A phenylalanine on one of the target's helices, with two tyrosines in a nearby loop, gives this binding site its aromatic character. The target is a death-on-curing family toxin of a type II toxin-antitoxin system from Negativicutes, and the binder is a nanobody. Structures and changes in binding alike come from a prediction model and its interface score, with nothing measured at the bench.

Target sequence: MNYITLAMALEKHEYIIQVSGGLHGIVPDNQQHLESLLLFVQDDVYYPSFIEKLAFLTYMITKDHIFIDGNKRTAIAIGAYFMAINDYDDLIPRYMAEMENYVVWAMENRINRDDLIEKIGFIILDVEETEEFTLRIINKISDN

Starting nanobody: EVQLVESGGGLVQAGGSLRLSCVASGIDVERSFIAWYRQPPGNERDWVATISPNLTAYADSVKGRFTVSRDNAKNTLYLQMNSLEPEDTATYYCWDWRGDIWGQGTLVTVSS

Structure prediction before any mutation:
């Protein structure tokens, strides 16, 4: 399994900012945090599957304000690159399209880690969501 | 079921010290990615420090003043906070990836 380096992550962030605008750079307090995330994801005992590893990167980069700007877009770009270097190229379009809302809902605390893992599971396995999953997500994103 | 319970907060004068505890159940802190976060009054939750089996990491604003450690026998994480400043005033939380549940936190108030 091939992993995202710090250089790759910073390069993807710079590309996202260049294309879509915003402020460059890592939040000063979070430099070691990004490095720690990129090392921890490599632990196969704690993160046994590609699905869990992709979910970890997507979730943590989105929620922890790693970059000054563009965290949601950068999380998706880094996740897509992680897929590309691990032979999941054909599934990248689905991942990018379907994560657009999920990273927003994660940032807003409407969905949790397990929801994201299960969603990424449907994407990586290239299968439809179950009715039970879809109804659960609808309920969580509604302000009743 | 994963639970993390924070304790040890209180009122302290600037320059003082506190040690926070995070008691875990449902996970093994020795093998886990566990992080301390803090939420200042009226602000968003900020990352403070992380511990994993082979690495610790700190926010630049706390580096040199705060130390994260663990006691595997008690399945407990500690945050030792020294040279506290009013800017450190916040509710402190521990968080684990697998649990993804925030507890009540423990309030630290640093007076000038």
């Amino acid at each position: 399994m091939n992993y995202i380096t710090l250089a790759m992550a910073l390069e993807k962030h710079e590309y996202i900012i260049q294309v879509s605008g915003g402020l460059h750079g890592i939040v000063p307090d979070n430099q070691q945090h990004l490095e720690s995330l990129l090392l921890f994801v490599q632990d196969d005992v704690y993160y046994p599957s590609f699905i869990e590893k992709l979910a970890f990167l997507t979730y943590m980069i989105t929620k922890d304000h790693i970059f000054i700007d563009g965290n949601k877009r950068t999380a998706i770009a880094i996740g897509a690159y992680f897929m590309a270097i691990n032979d999941y190229d054909d599934l990248i379009p689905r991942y990018m399209a379907e994560m657009e809302n999920y990273v927003v809902w994660a940032m807003e605390n409407r969905i949790n880690r397990d929801d994201l893992i299960e969603k990424i599971g449907f994407i990586i396995l290239d299968v439809e969501e179950t009715e039970e999953f879809t109804l659960r997500i609808i309920n969580k994103i509604s302000d009743n | 079921e994963v639970q993390l319970v924070e304790s040890g907060g209180g009122l302290v004068q600037a320059g003082g010290s506190l040690r926070l505890s995070c008691v875990a159940s449902g996970i093994d802190v020795e093998r886990s990615f566990i992080a301390w976060y803090r939420q200042p009054p009226g602000n968003e939750r900020d990352w403070v420090a992380t511990i994993s089996p082979n690495l610790t990491a700190y926010a630049d604003s706390v580096k040199g003043r705060f130390t994260v450690s663990r006691d595997n026998a008690k399945n407990t994480l500690y945050l030792q906070m020294n040279s506290l400043e009013p800017e450190d005033t916040a509710t402190y939380y521990c968080w684990d990836w697998r649990g993804d549940i925030w507890g009540q936190g423990t309030l630290v108030t640093v007076s000038s």

Residues are numbered sequentially along each chain, without an antibody numbering scheme. The phenylalanine is the target's F40. Each variant is compared with the parent sequence, meaning the best design so far.

What happens with R31->Y, W97->I and R98->I together? The binder's R31, in CDR1, only grazes the target's V45 and Y46. In CDR3, W97 lies against the target's Y46, Y47, F56, Y59, M60 and R113, while R98 touches Y46 and forms a salt bridge with E52. The variant is far inferior by the score and has no reliable docked position. Losing the broad tryptophan ring is a plausible cause, though the three mutations cannot be separated.

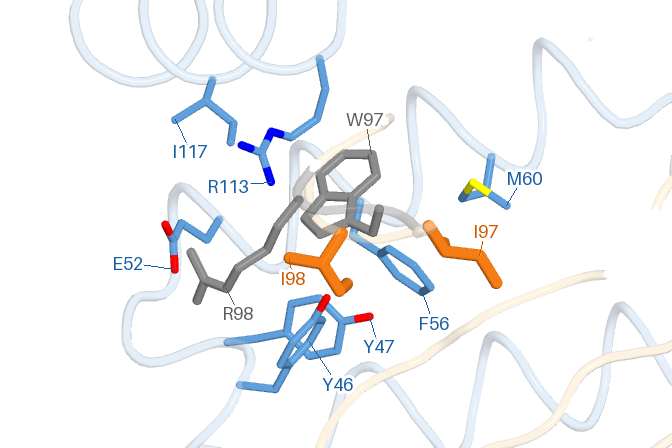
W97->I and R98->I, overlaid on the parent's pose near the target's Y46, E52 and F56, with old side chains gray, new ones orange and target residues blue. The close-ups each come from a single predicted structure, whose polar contacts are dashed; a bond that most other predictions lack is treated as absent in the text.

How does R98->V fare alongside G99->N? Besides its salt bridge, R98 makes a backbone hydrogen bond to the target's R113, while G99 has no lasting contact. This variant is expected to be a much weaker binder, and the model cannot place it with confidence. Either the lost charge or a changed CDR3 shape could be responsible.

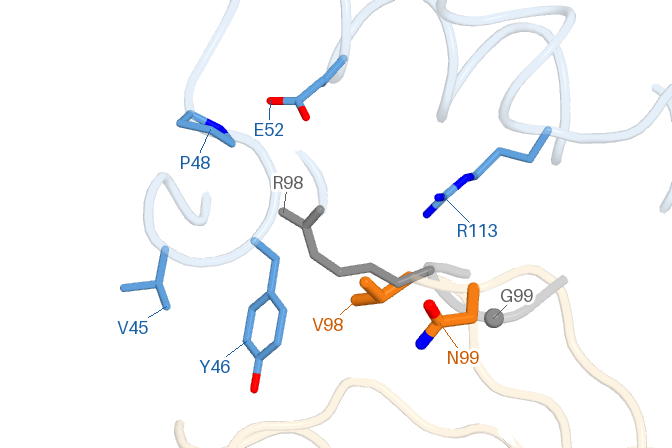
R98->V and G99->N beside the target's Y46, E52 and R113.

Suppose R98->V is paired with N54->T, at a CDR2 position that stays off the target? The variant is level with the parent sequence by the score, and is not kept. T54 makes no contact either, and V98 retains the backbone bond to R113. The salt bridge therefore seems dispensable, which casts suspicion on N99 in the previous variant.

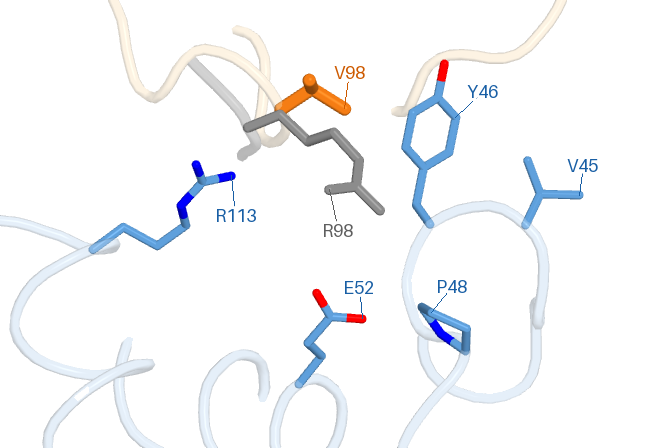
R98->V near the target's Y46, E52 and R113.

What about F33->Y with T56->I? The binder's F33, in CDR1, rests on the target's F40 and F56, and T56 in CDR2 has no stable partner. Predicted binding is essentially unchanged, so the parent sequence stays. Y33 meets the same two rings and I56 remains out of contact, suggesting that there is room for the added hydroxyl.

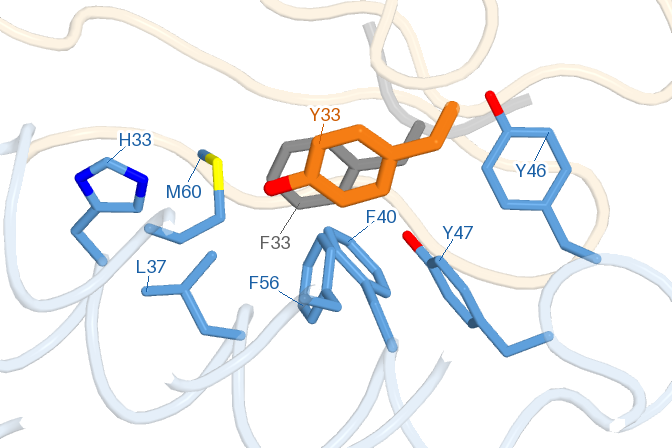
F33->Y among the target's F40, Y46 and F56.

And if F33->Y comes with I34->M and G99->S, at two positions that do not engage the target? This variant is superior by the score and becomes the parent sequence. Y33 keeps the phenylalanine's contacts, M34 makes none, and S99 just reaches the target's R113. The binder's W97 also gains a hydrogen bond to the target's Y47. A small adjustment of the loops may be at work, but no single mutation can take the credit.

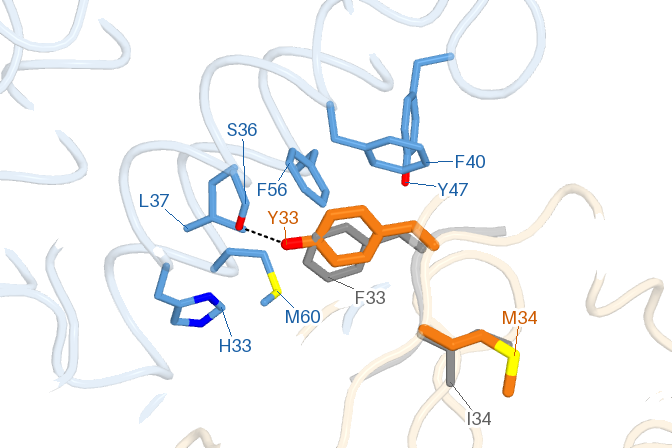
F33->Y and I34->M, with the target's L37, F40 and F56.

What comes of combining N54->T with W95->N? N54 has no partner, whereas W95, in CDR3, presses against the target's M60. The variant is expected to be a much stronger binder, and both mutations are carried forward. Neither new side chain holds a contact, but the binder's W97 now reaches the target's H33, S36 and L37. A few contacts disappear, including that of Y33 with the target's F56.

Removing one bulky ring may let the other settle against the helix bearing F40. N54->T was part of a neutral pair earlier, so W95->N is the likelier cause, although it is not tested alone.

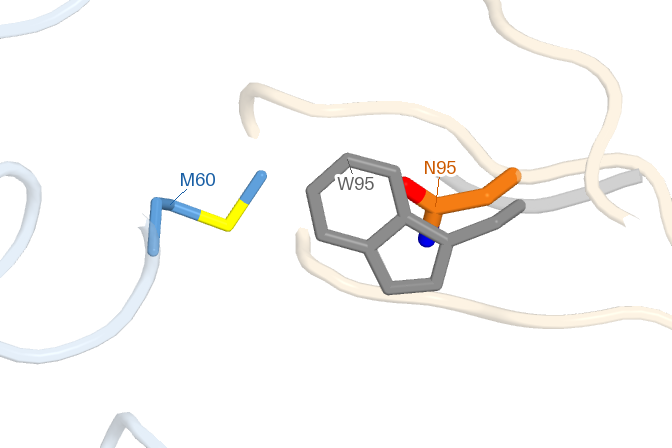
W95->N next to the target's M60.

How do Y33->F and W97->F affect this arrangement? Y33 now lies on the target's F40 and Y46. W97 spans H33, S36, L37, F40 and M60, with backbone bonds to Y47 and R113. By the score, the variant is far inferior. F33 keeps both partners and adds the target's D43, but F97 packs only against L37, F40 and F56 and loses the Y47 bond. A single ring probably covers too little of the surface that tryptophan fills.

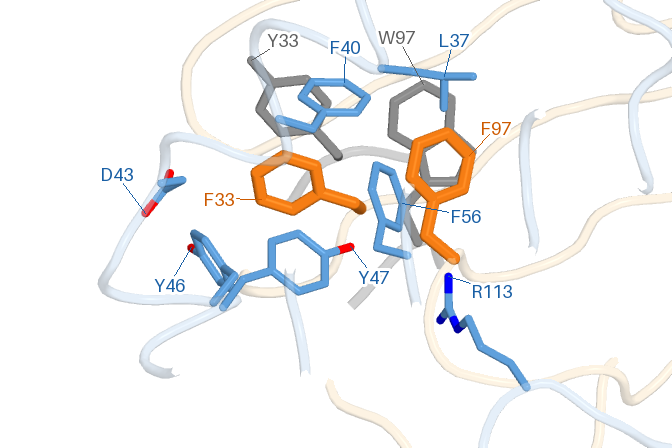
W97->F and Y33->F among the target's L37, F40, Y46 and F56.

What does A57->M do on its own? This CDR2 alanine sits against the target's Q32. A much weaker binder is expected. The methionine lies on the target's E35 and S36 instead, the neighboring Y58 loses its backbone hydrogen bond to Q32, and D100 comes off R113. The longer side chain seems to prevent the close approach that the backbone bond needs.

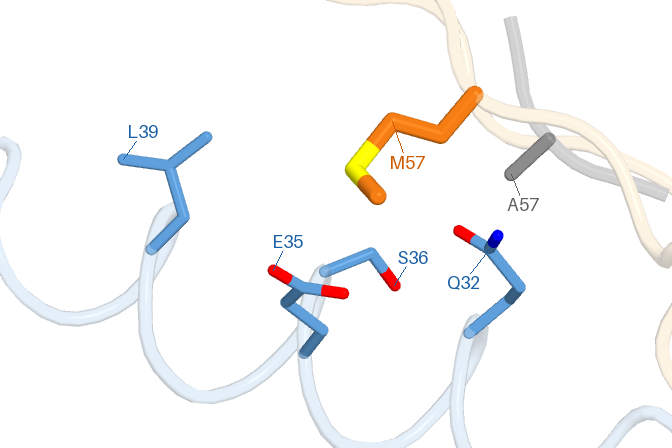
A57->M by the target's Q32, E35 and S36.

How does the interface respond to two lysines, Y58->K and D100->K? Y58 supplies that backbone bond to Q32, and D100, in CDR3, rests against the target's R113. The result is far inferior by the score, with no dependable model of the complex. A positive charge beside R113 could be repelled, though losing the tyrosine may also matter.

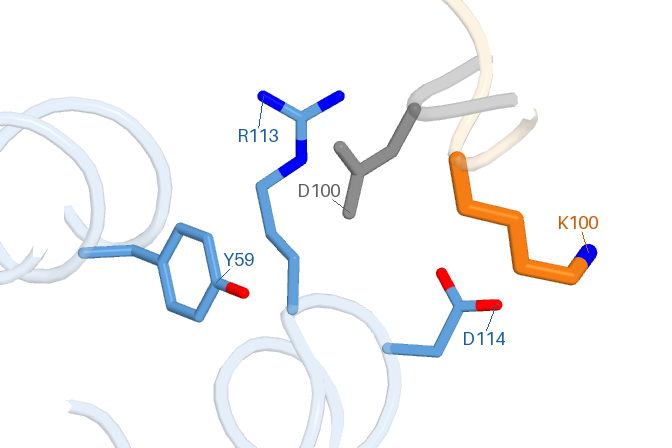
D100->K, overlaid on the parent's pose, with the target's Y59, R113 and D114.

What if Y33->F, N95->W and W97->Y are made at once? Y33 touches the target's F40 and Y46, N95 has no partner, and W97 stretches from H33 to M60. This variant is expected to bind far more weakly. F33 keeps its partners and W95 regains M60, but Y97 meets F56, M60 and R113 and none of the helix bearing F40. This resembles the starting arrangement and fits the idea that bulk at 95 keeps residue 97 off that helix, although the change of ring could contribute.

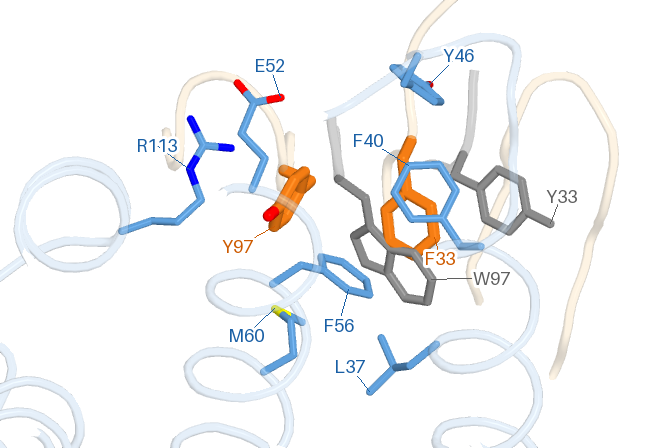
W97->Y and Y33->F near the target's F40, F56, M60 and R113.

Where do L55->N and W97->T lead? L55, in CDR2, only brushes the target's S36 and L39, in contrast to the extensive packing of W97. The score ranks the variant as far inferior. The nanobody shifts, bringing N55 and T50 onto the target's F40 and breaking the backbone bonds to Y46 and Q32. T97 hardly reaches M60 and R113, so threonine is probably too small to anchor CDR3.

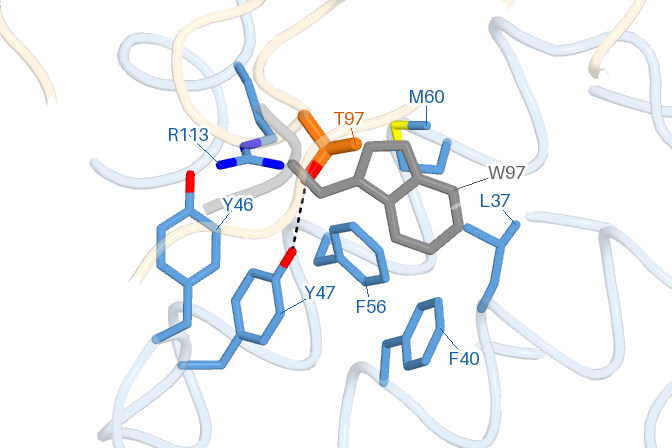
W97->T amid the target's L37, F40, F56 and M60.

What is the effect of L55->Y with T56->S? L55 has its light contact with S36 and L39, and T56 now skims the target's Q32. The prediction is a much weaker binder. Yet Y55 packs against both of the leucine's partners and hydrogen-bonds to S36, while S56 gives up only a marginal contact. The contacts do not explain the loss, a reminder that an extra hydrogen bond guarantees nothing.

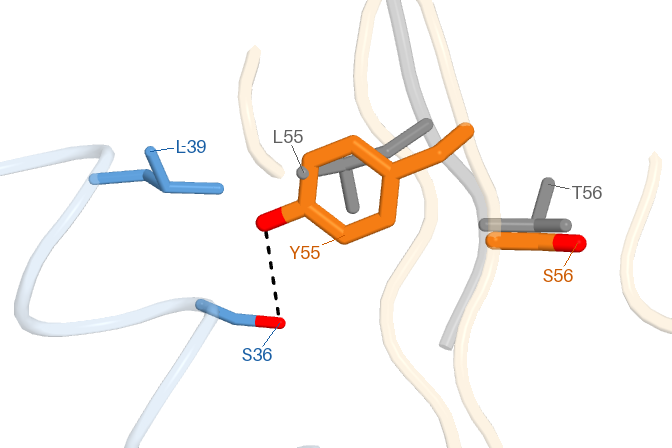
L55->Y and T56->S, with the target's S36 and L39.

How does R98->V behave alone in the present parent sequence? R98 now lies along the target's Y46 and Y47 and hydrogen-bonds to both, with no salt bridge to E52. The variant is superior by the score and is adopted. V98 keeps the backbone bond to Y47 and packs between F40 and Y46. A compact hydrophobic side chain appears to suit these rings in the rearranged interface. Earlier variants carrying it brought no gain, so its value probably depends on the residues around it.

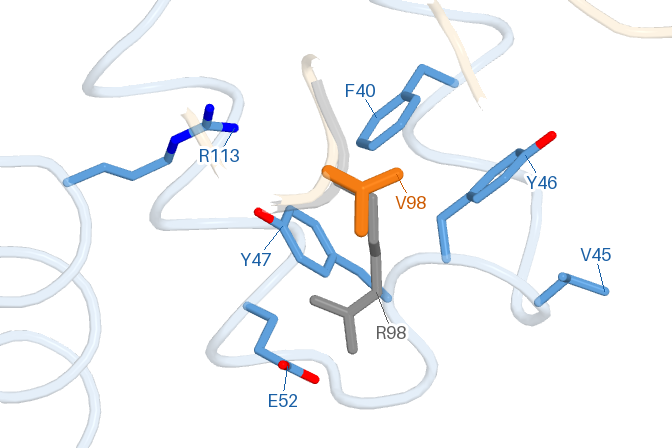
R98->V with the target's F40, Y46 and Y47.

What follows from D100->G? In this parent sequence the aspartate both touches the target's R113 and forms a salt bridge with it. The variant is expected to be a weaker binder and is set aside. Glycine makes only glancing contact with R113, so the lost charge pair is the likely cost, perhaps along with a looser loop.

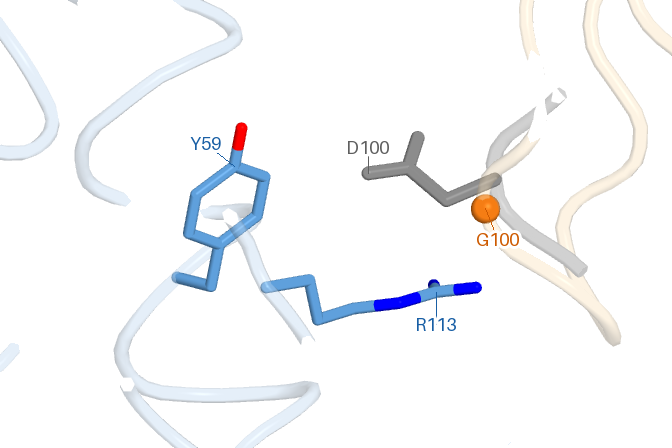
D100->G near the target's Y59 and R113.

What about changing CDR1 with R31->K, S32->R and Y33->F? The backbone of R31 bonds to the target's Y46, S32 grazes that tyrosine, and Y33 lies on it and on F40. The outcome is far inferior by the score. K31 keeps the backbone bond and R32 packs against Y46, while F33 trades Y46 for the target's L39. The arginine may displace the ring at 33, but the separate effects are unresolved.

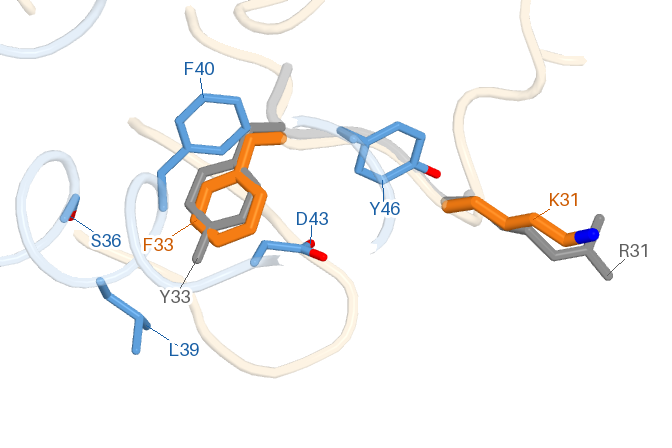
Y33->F and R31->K by the target's L39, F40 and Y46.

The best design overall carries F33->Y, I34->M, N54->T, W95->N, R98->V and G99->S. It has a confidently predicted interface and is expected to be a much stronger binder than the starting nanobody.

Final sequence: EVQLVESGGGLVQAGGSLRLSCVASGIDVERSYMAWYRQPPGNERDWVATISPTLTAYADSVKGRFTVSRDNAKNTLYLQMNSLEPEDTATYYCNDWVSDIWGQGTLVTVSS

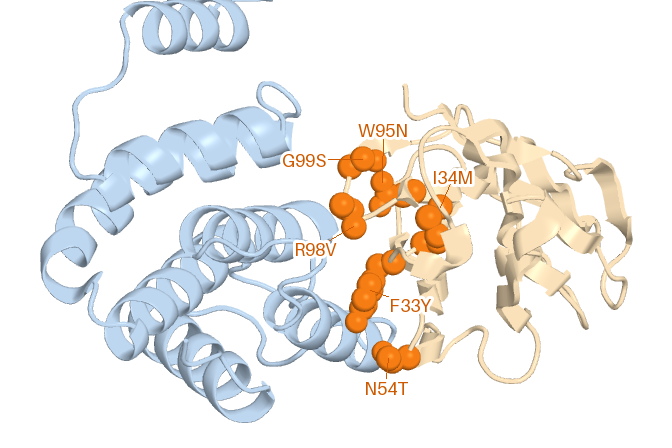
The whole final complex, with the target pale blue, the binder pale orange and side chains that differ from the start as orange spheres.

Against this target, the predictions favor a tryptophan at binder position 97, covering the target's H33, S36, L37, F40, F56 and M60. It seems to do best with a smaller residue such as asparagine at 95. Tyrosine at 33 and valine at 98 pack against the target's F40 and Y46, and aspartate at 100 pairs with its R113. Alanine at 57 appears to let the backbone of Y58 reach the target's Q32. The framework, never varied here, completes the interface: Y37 bonds to the target's D64, W47 rests on Q32 and H33, and D60 and S61 bond to D29.

The predictions disfavor a long side chain at 57 and loss of the acid at 100. They also argue against replacing W97, changing L55, putting asparagine at 99 or returning to phenylalanine at 33, though each of these was tested only alongside other mutations.